Interviewer: The target is the HTH LytTR-type domain-containing protein from Runella.

Target sequence: MNALTYPPSPLLVKTPPQRKASIPKLTLPYMNRFVSIPINQILYIQSDVNYSNIYLKDGRRFLVAKTLKEYNQELKTYPFARIHKSFLVNLDSITSCDFPEYEVHLQNGLCLPIARRKRKVFQQVYHFFQRAHRIAS

Starting minibinder: QPESEHRRELERVEKEFDEAVRKLRRKKKRGGRLNSKEIEEIKNFMGRYFQKLWEILEAIEEAQ

This is the structural model for those sequences.
Amino acid sequence: MNALTYPPSPLLVKTPPQRKASIPKLTLPYMNRFVSIPINQILYIQSDVNYSNIYLKDGRRFLVAKTLKEYNQELKTYPFARIHKSFLVNLDSITSCDFPEYEVHLQNGLCLPIARRKRKVFQQVYHFFQRAHRIAS
Amino acid sequence: QPESEHRRELERVEKEFDEAVRKLRRKKKRGGRLNSKEIEEIKNFMGRYFQKLWEILEAIEEAQ
């Protein structure tokens, strides 16, 4: 069992039942409670030794005692890419890619490097992501 | 799993993905519109295939 084995805070768990399609959420073990965030609000996740920093599109940051490897596994059904040993990036947050310089540019203006071993794989996967995204826009 | 098996799996997944994208492109070019439900279905399809493509491609790179 993951973080769901801990009793969550009453406010995070006792929300009323939703009648519309639920937005997929990630539950974080944070400071002896649980915080639930919509996955589409995650900008990227950065490794910090034995911790991870989860950066949201609205500027919030959560430092959590979970590794980037663990988050990569937990988010495996969503379009996140481990482009670097230090970075797990939400493809939805990328505004452009600089392939001559091997960087991704995020919607908040940040530029993150693509590790050499990931460049070929990322370029191929990002191409497929862009094609479907273009059709959906 | 052996590299040749990964490459065959990759070819199948890419073929399925390309066919789905091609069908959607034809619909859009013929003046068809995608409603918000169809757009969400495409995004869900992409999410399911993205990680599979990523894992297969990484396995191929690591087998070299």

Designer: All structures and outcomes here are computed predictions, not experimental measurements.

Interviewer: Suppose someone swaps Ile39→Phe/Leu57→Tyr into the binder. Is that an upgrade for binding?

Designer: No, the prediction is more of a wash. Both changes sit on the binder's second helix. Tyr57 keeps leucine's contacts with target Val121 and Gln124 and adds a hydrogen bond to that glutamine, while Phe39 only grazes target Ala136, which isoleucine rests against. A gain and a loss may cancel. The starting design remains the current lead.

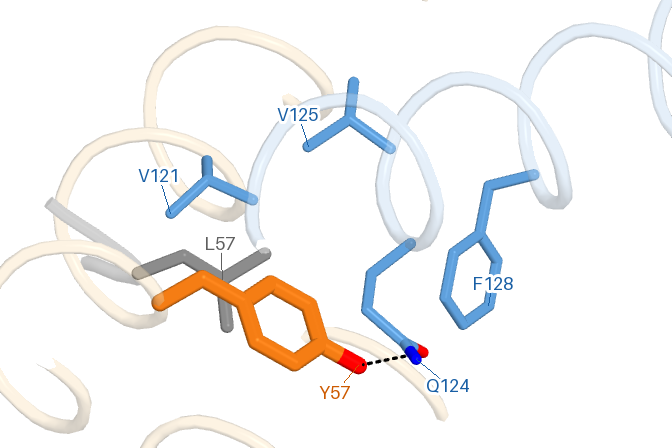
Leu57→Tyr beside target Val121, Gln124, Val125 and Phe128, with the old side chain gray, the new one orange and target residues blue. Each close-up shows one of several predicted models, with close polar atoms joined by dashes; some don't hold up in repeat predictions, and the text doesn't count them.

Interviewer: Tighter or looser binding after Lys23→Arg/Phe50→Leu/Gln51→His?

Designer: Tighter, as modelled, and this candidate becomes the current lead. On the second helix, Leu50 keeps phenylalanine's contacts with target Pro79 and Val125 but trades Phe80, Ala81 and Leu91 for Phe128 and Phe129. A branched side chain may fit those rings well. His51 lies against target Lys76, as glutamine does, and position 23 on the first helix has no lasting contact either way. No single change can take the credit.

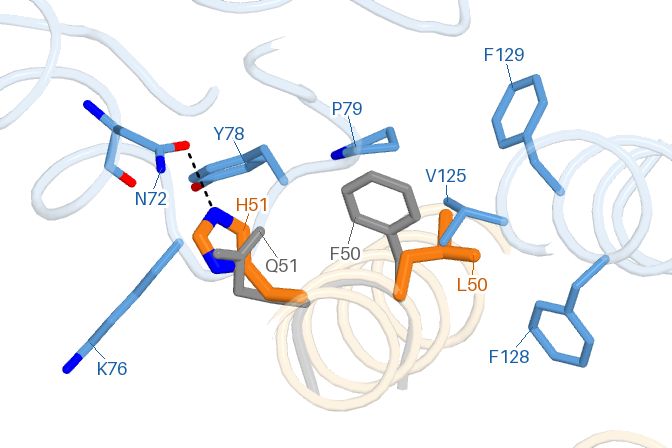
Phe50→Leu/Gln51→His with target Lys76, Pro79, Val125, Phe128 and Phe129.

Interviewer: If we make Asn44→Ser/Gly47→Ala, do we lose affinity?

Designer: No, we are predicted to gain it, and both changes carry forward. Binder Gly47 only skims the target loop from Lys76 to Pro79, whereas alanine settles against Thr77, Tyr78 and Pro79. Position 44 brushes target Thr77 before and after. The added methyl plausibly fills a small gap and steadies the helix, though its effect is not isolated.

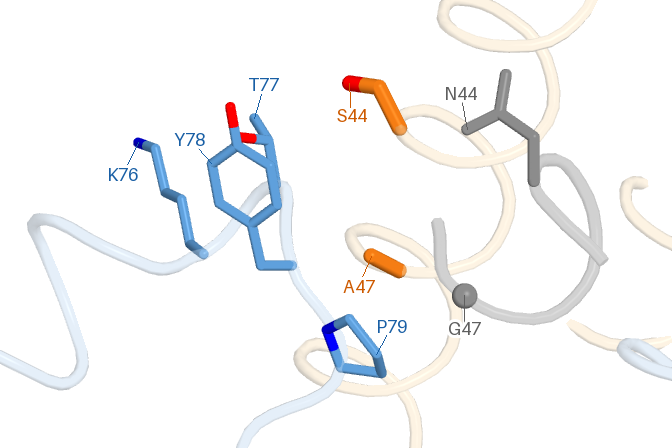
Asn44→Ser/Gly47→Ala with target Lys76, Thr77, Tyr78 and Pro79.

Interviewer: I'm thinking about Ile39→Arg/Lys43→Arg/His51→Phe for the binder. Worth it?

Designer: Probably not; binding is predicted to fall. In the current lead, His51 now hydrogen-bonds to the target backbone at Leu75, Tyr78 and Phe80. Phenylalanine still meets target Lys76 but has no ring nitrogens to make those bonds, a likely cost. Both new arginines make only glancing contact with the target. The current lead stands.

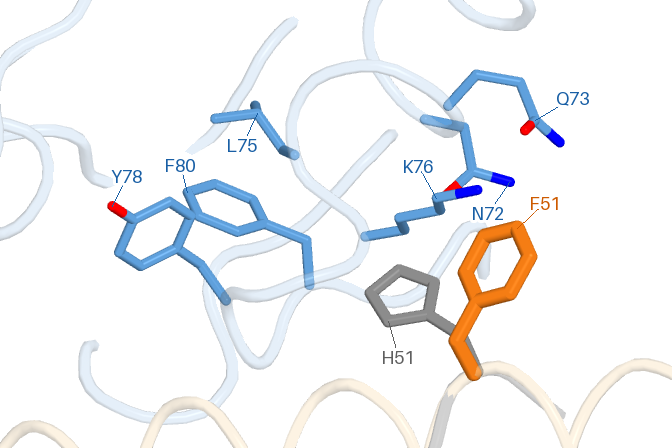
His51→Phe with target Leu75, Lys76, Tyr78 and Phe80.

Interviewer: Would swapping in Glu40→Phe/Leu53→Lys be an upgrade?

Designer: No, a predicted downgrade, so neither is kept. Binder Leu53 sits against target Val125 and Phe128, and lysine retains only Phe128. Phe40 reaches target Pro24, where glutamate has no stable contact at this stage. Placing a charge beside a hydrophobic patch may cost more than that new contact returns.

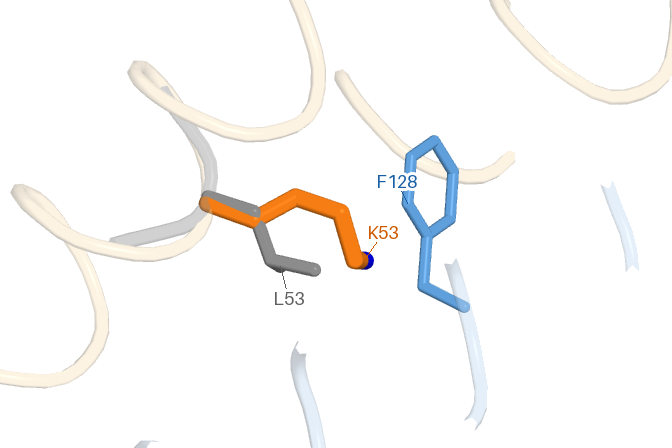
Leu53→Lys with target Phe128, the old binder laid onto the new pose.

Interviewer: Is binding tighter or looser with Ile39→Leu/Ser44→Gln/His51→Tyr?

Designer: Looser, by prediction, and the candidate is set aside. It does add contacts: Leu39 meets target Ala136, Gln44 meets target Tyr78, and Tyr51 hydrogen-bonds to target Gln73. But histidine's bonds to the target backbone disappear again, which suggests that a hydrogen bond elsewhere is no substitute.

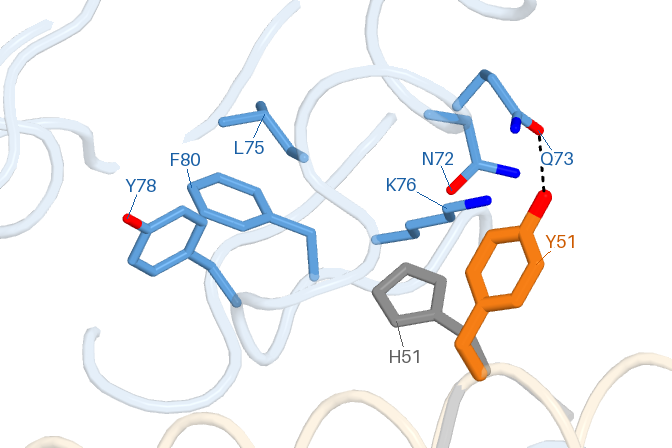
His51→Tyr with target Gln73, Leu75, Lys76, Tyr78 and Phe80.

Interviewer: Do we lose affinity with Lys43→Arg/Met46→Phe?

Designer: No, computed affinity rises, and both join the current lead. The contacts don't explain why. Phe46 keeps methionine's contact with target Ala132 but loses Ile135, while Arg43 just brushes target Thr77, as lysine does, and also Ala136.

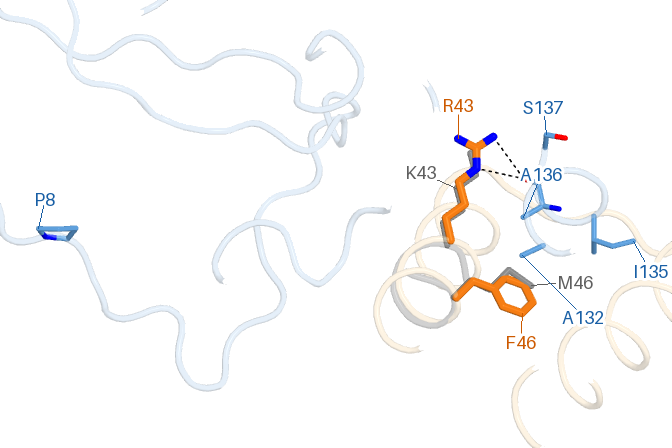
Lys43→Arg/Met46→Phe with target Ala132, Ile135 and Ala136.

Interviewer: Trp54→Val/Leu57→Glu for the binder: is that worth it?

Designer: Probably not; binding is predicted to fall steeply, and both are dropped. Binder Trp54 nestles between the target strand at Ala81, Arg82 and Ile83 and the helix bearing Lys118, Val121, Phe122 and Val125. Valine loses all of that and touches target Asn72 instead. Glu57 gains a salt bridge to target Lys118 but leaves Val121 and Gln124, and the binder shifts position. Removing the large ring probably leaves a hollow, although either change could contribute.

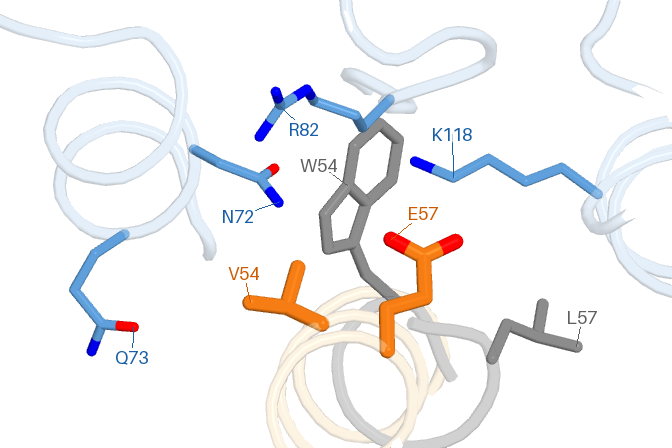
Trp54→Val/Leu57→Glu with target Asn72, Gln73, Arg82 and Lys118, the old binder laid onto the new pose.

Interviewer: Suppose Val21→Glu goes in alone. An upgrade?

Designer: No, predicted binding is about level, so the current lead keeps valine. On the binder's first helix, Glu21 preserves the contact with target Ile135 and adds a salt bridge to Arg131. Charged groups give up some water to pair, which may offset the attraction.

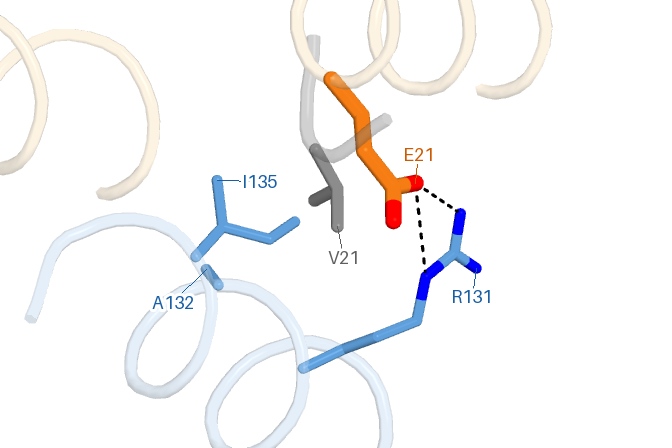
Val21→Glu with target Arg131, Ala132 and Ile135.

Interviewer: Tighter or looser after Phe46→Tyr?

Designer: Looser in the model, so Phe46 stays. Tyrosine keeps the contact with target Ala132 and adds Ala136, so contacts alone don't account for it. The only chemical difference is a hydroxyl, which may be poorly accommodated beside these nonpolar side chains without a bonding partner.

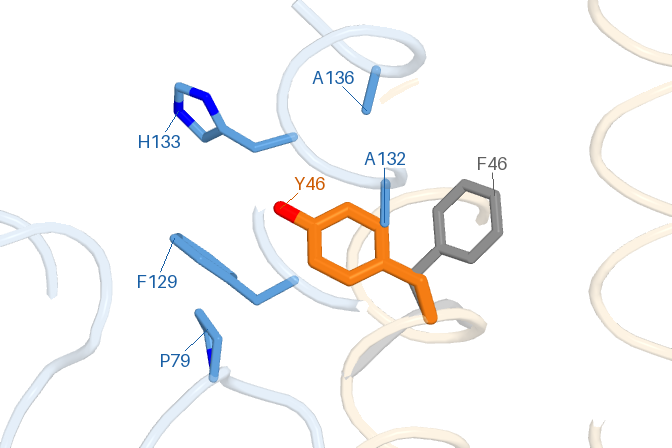
Phe46→Tyr with target Pro79, Phe129, Ala132, His133 and Ala136.

Interviewer: If we make Asp18→Lys/Leu57→Arg, does affinity suffer?

Designer: Yes, predicted affinity falls sharply, and neither is retained. Binder Asp18 forms a salt bridge with target Arg131, while lysine finds no regular partner. Arg57 holds on to target Val121 but loses Gln124, and the bridge from binder Glu61 to target Lys120 also goes. Both changes bring positive charge toward a target helix already carrying it, so repulsion is a reasonable inference.

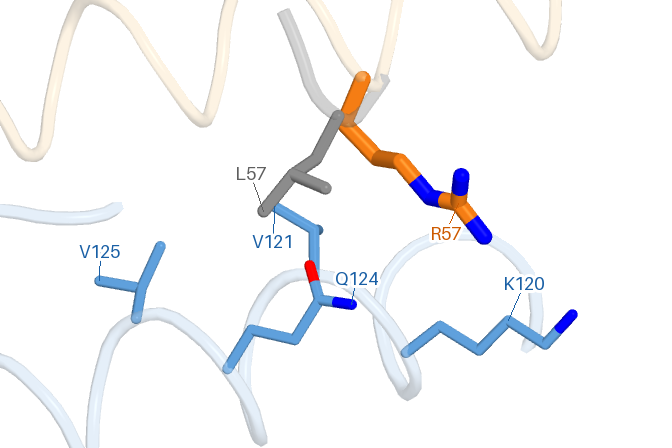
Leu57→Arg with target Lys120, Val121, Gln124 and Val125.

Interviewer: What about Arg48→Gln/Glu58→Asp? Worth making?

Designer: Not for binding; no real difference is expected, and the current lead is unchanged. Gln48 leans on target Thr77 just as arginine does. The shorter Asp58 loses glutamate's contact with target Val121 but keeps the salt bridge to Lys118, suggesting that charge matters more than reach there.

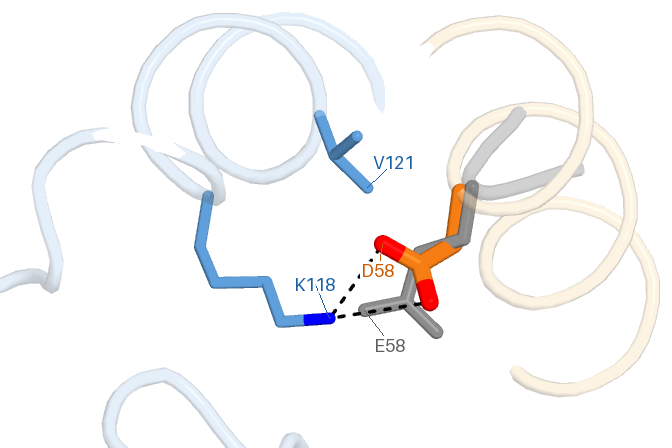
Glu58→Asp with target Lys118 and Val121.

Interviewer: Say someone puts in Glu14→Val/Ser44→Asn/His51→Ile. Does that upgrade binding?

Designer: No, it is a modelled downgrade and goes no further. Val14 still meets target Phe128, and Asn44 loses serine's faint touch on target Thr77. Ile51 lies against target Lys76 and Thr77, but its side chain cannot bond to the backbone. The binder also moves, and its Ala47 and Arg48 lose target Thr77. Phenylalanine, tyrosine and isoleucine all point to the value of His51, though each comes with other changes.

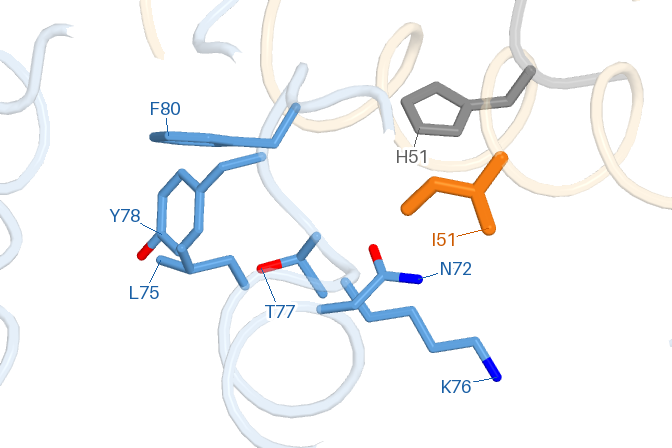
His51→Ile with target Lys76, Thr77, Tyr78 and Phe80.

Interviewer: Does Leu24→Asn/Arg25→Leu/Ala47→Leu tighten binding or loosen it?

Designer: It loosens predicted binding greatly, so the current lead holds. Asn24 keeps only a trace of leucine's contact with target Ile135, while position 25 stays against that residue. Leu47 loses target Thr77, and binder His51 loses its bond to the backbone of target Phe80. Leucine may be too bulky where alanine fits, and the polar residue at 24 may add to the cost.

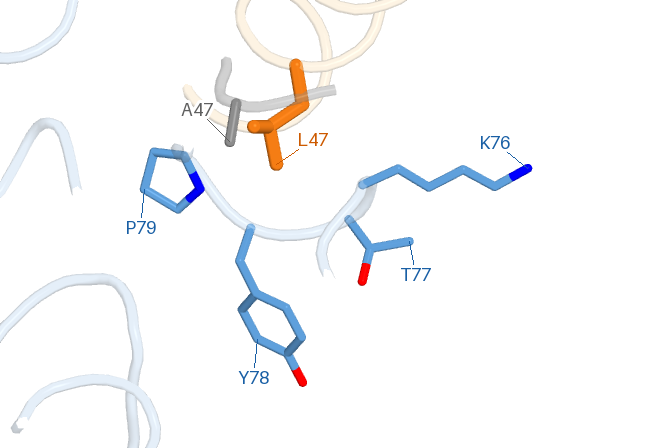
Ala47→Leu with target Lys76, Thr77, Tyr78 and Pro79.

Interviewer: Do we give up affinity by making Glu40→Gln?

Designer: No, the prediction is a gain, and Gln40 enters the current lead. Both glutamate and glutamine now rest against target Pro24, so no new contact explains it. A neutral amide may sit there more easily than a charge. Phenylalanine is neutral too, but its pairing with Leu53→Lys obscures its own effect.

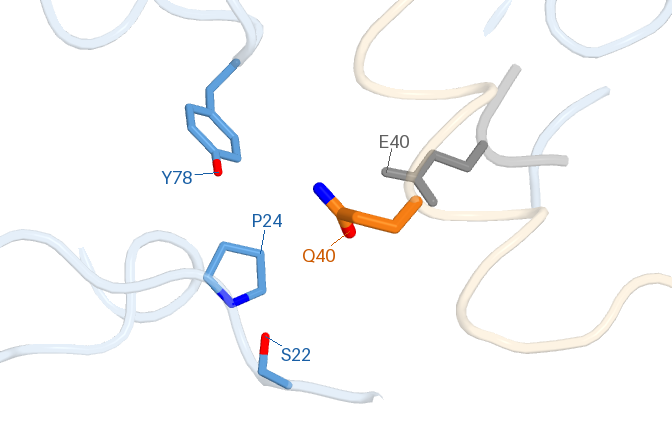
Glu40→Gln with target Ser22, Pro24 and Tyr78.

Interviewer: I'm considering Lys28→Trp/Phe45→His/Lys52→Glu. Worth it?

Designer: Probably not; a large drop in binding is predicted, and none carries forward. Binder Lys28 hydrogen-bonds to the backbone of target Ile135, whereas tryptophan merely grazes target Leu12. His45 gives up phenylalanine's contacts with target Pro8, Ser9 and Pro10, and position 52 has no consistent partner either way. The binder repositions, and its Glu14 and Phe17 leave target Phe128. Losing the holds at 28 and 45 may unseat it.

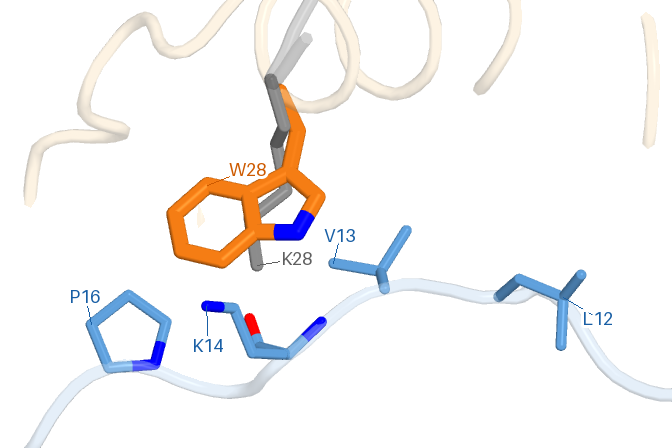
Lys28→Trp with target Leu12, Val13, Lys14 and Pro16, the old binder laid onto the new pose.

Interviewer: Suppose we swap in Glu14→Ile/Val21→Glu/Leu53→Met. Is that an upgrade?

Designer: Yes, a predicted upgrade, and all three are kept. Ile14 and Met53 both lie against target Phe128, like the residues they replace. Glu21 forms a salt bridge with target Arg131, which valine only skims. Binder Phe17, Ile42 and Phe46 also gain contacts with target Arg131, Ala136 and Ile135, respectively. Since Val21→Glu alone makes little difference in an earlier lead, the gain may come from a better fit around Phe128 or from the combination.

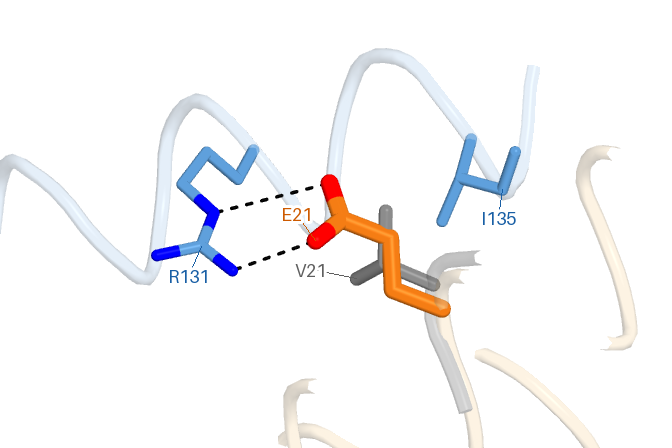
Val21→Glu with target Arg131 and Ile135.

Interviewer: Which design is best overall?

Designer: That candidate. It is predicted to bind far better than the start, with a confidently modelled interface. It carries Glu14→Ile/Val21→Glu/Lys23→Arg on the first helix and Glu40→Gln/Lys43→Arg/Asn44→Ser/Met46→Phe/Gly47→Ala/Phe50→Leu/Gln51→His/Leu53→Met on the second.

Final sequence: QPESEHRRELERVIKEFDEAERRLRRKKKRGGRLNSKEIQEIRSFFARYLHKMWEILEAIEEAQ

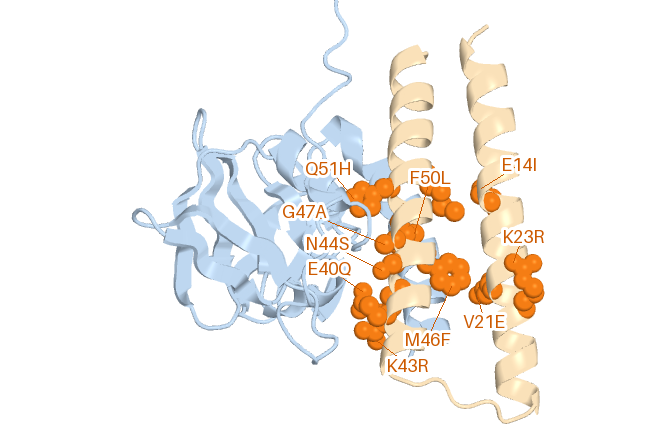
The whole final complex, with the target pale blue, the binder pale orange and side chains that differ from the start as orange spheres.

Interviewer: What does this target want from a binder?

Designer: The predictions favor a hydrophobic center, with the binder's large Trp54 between the target's strand and helix, and Leu57 beside it. Binder Ile14, Phe17, Leu50 and Met53 gather around target Phe128, while binder Leu24 and Phe46 cover target Ile135. Along the target loop from Lys76 to Pro79, they favor a small alanine at binder position 47 and a histidine at 51 that bonds to the backbone. At binder position 40, glutamine does better than glutamate.

Around that center, they favor acidic side chains facing the target's positive charges: binder Asp18 with Arg131, Glu58 or Asp58 with Lys118, and Glu61 with Lys120. They also favor keeping the binder's Lys28 and Phe45.

They disfavor tyrosine at binder position 46. With less certainty about each, since the changes come in groups, they also disfavor shrinking 54, putting bulk at 47, making 24 polar, replacing His51, placing positive charge at 18 or 53, and placing either charge at 57. An extra contact alone does not reliably improve predicted binding.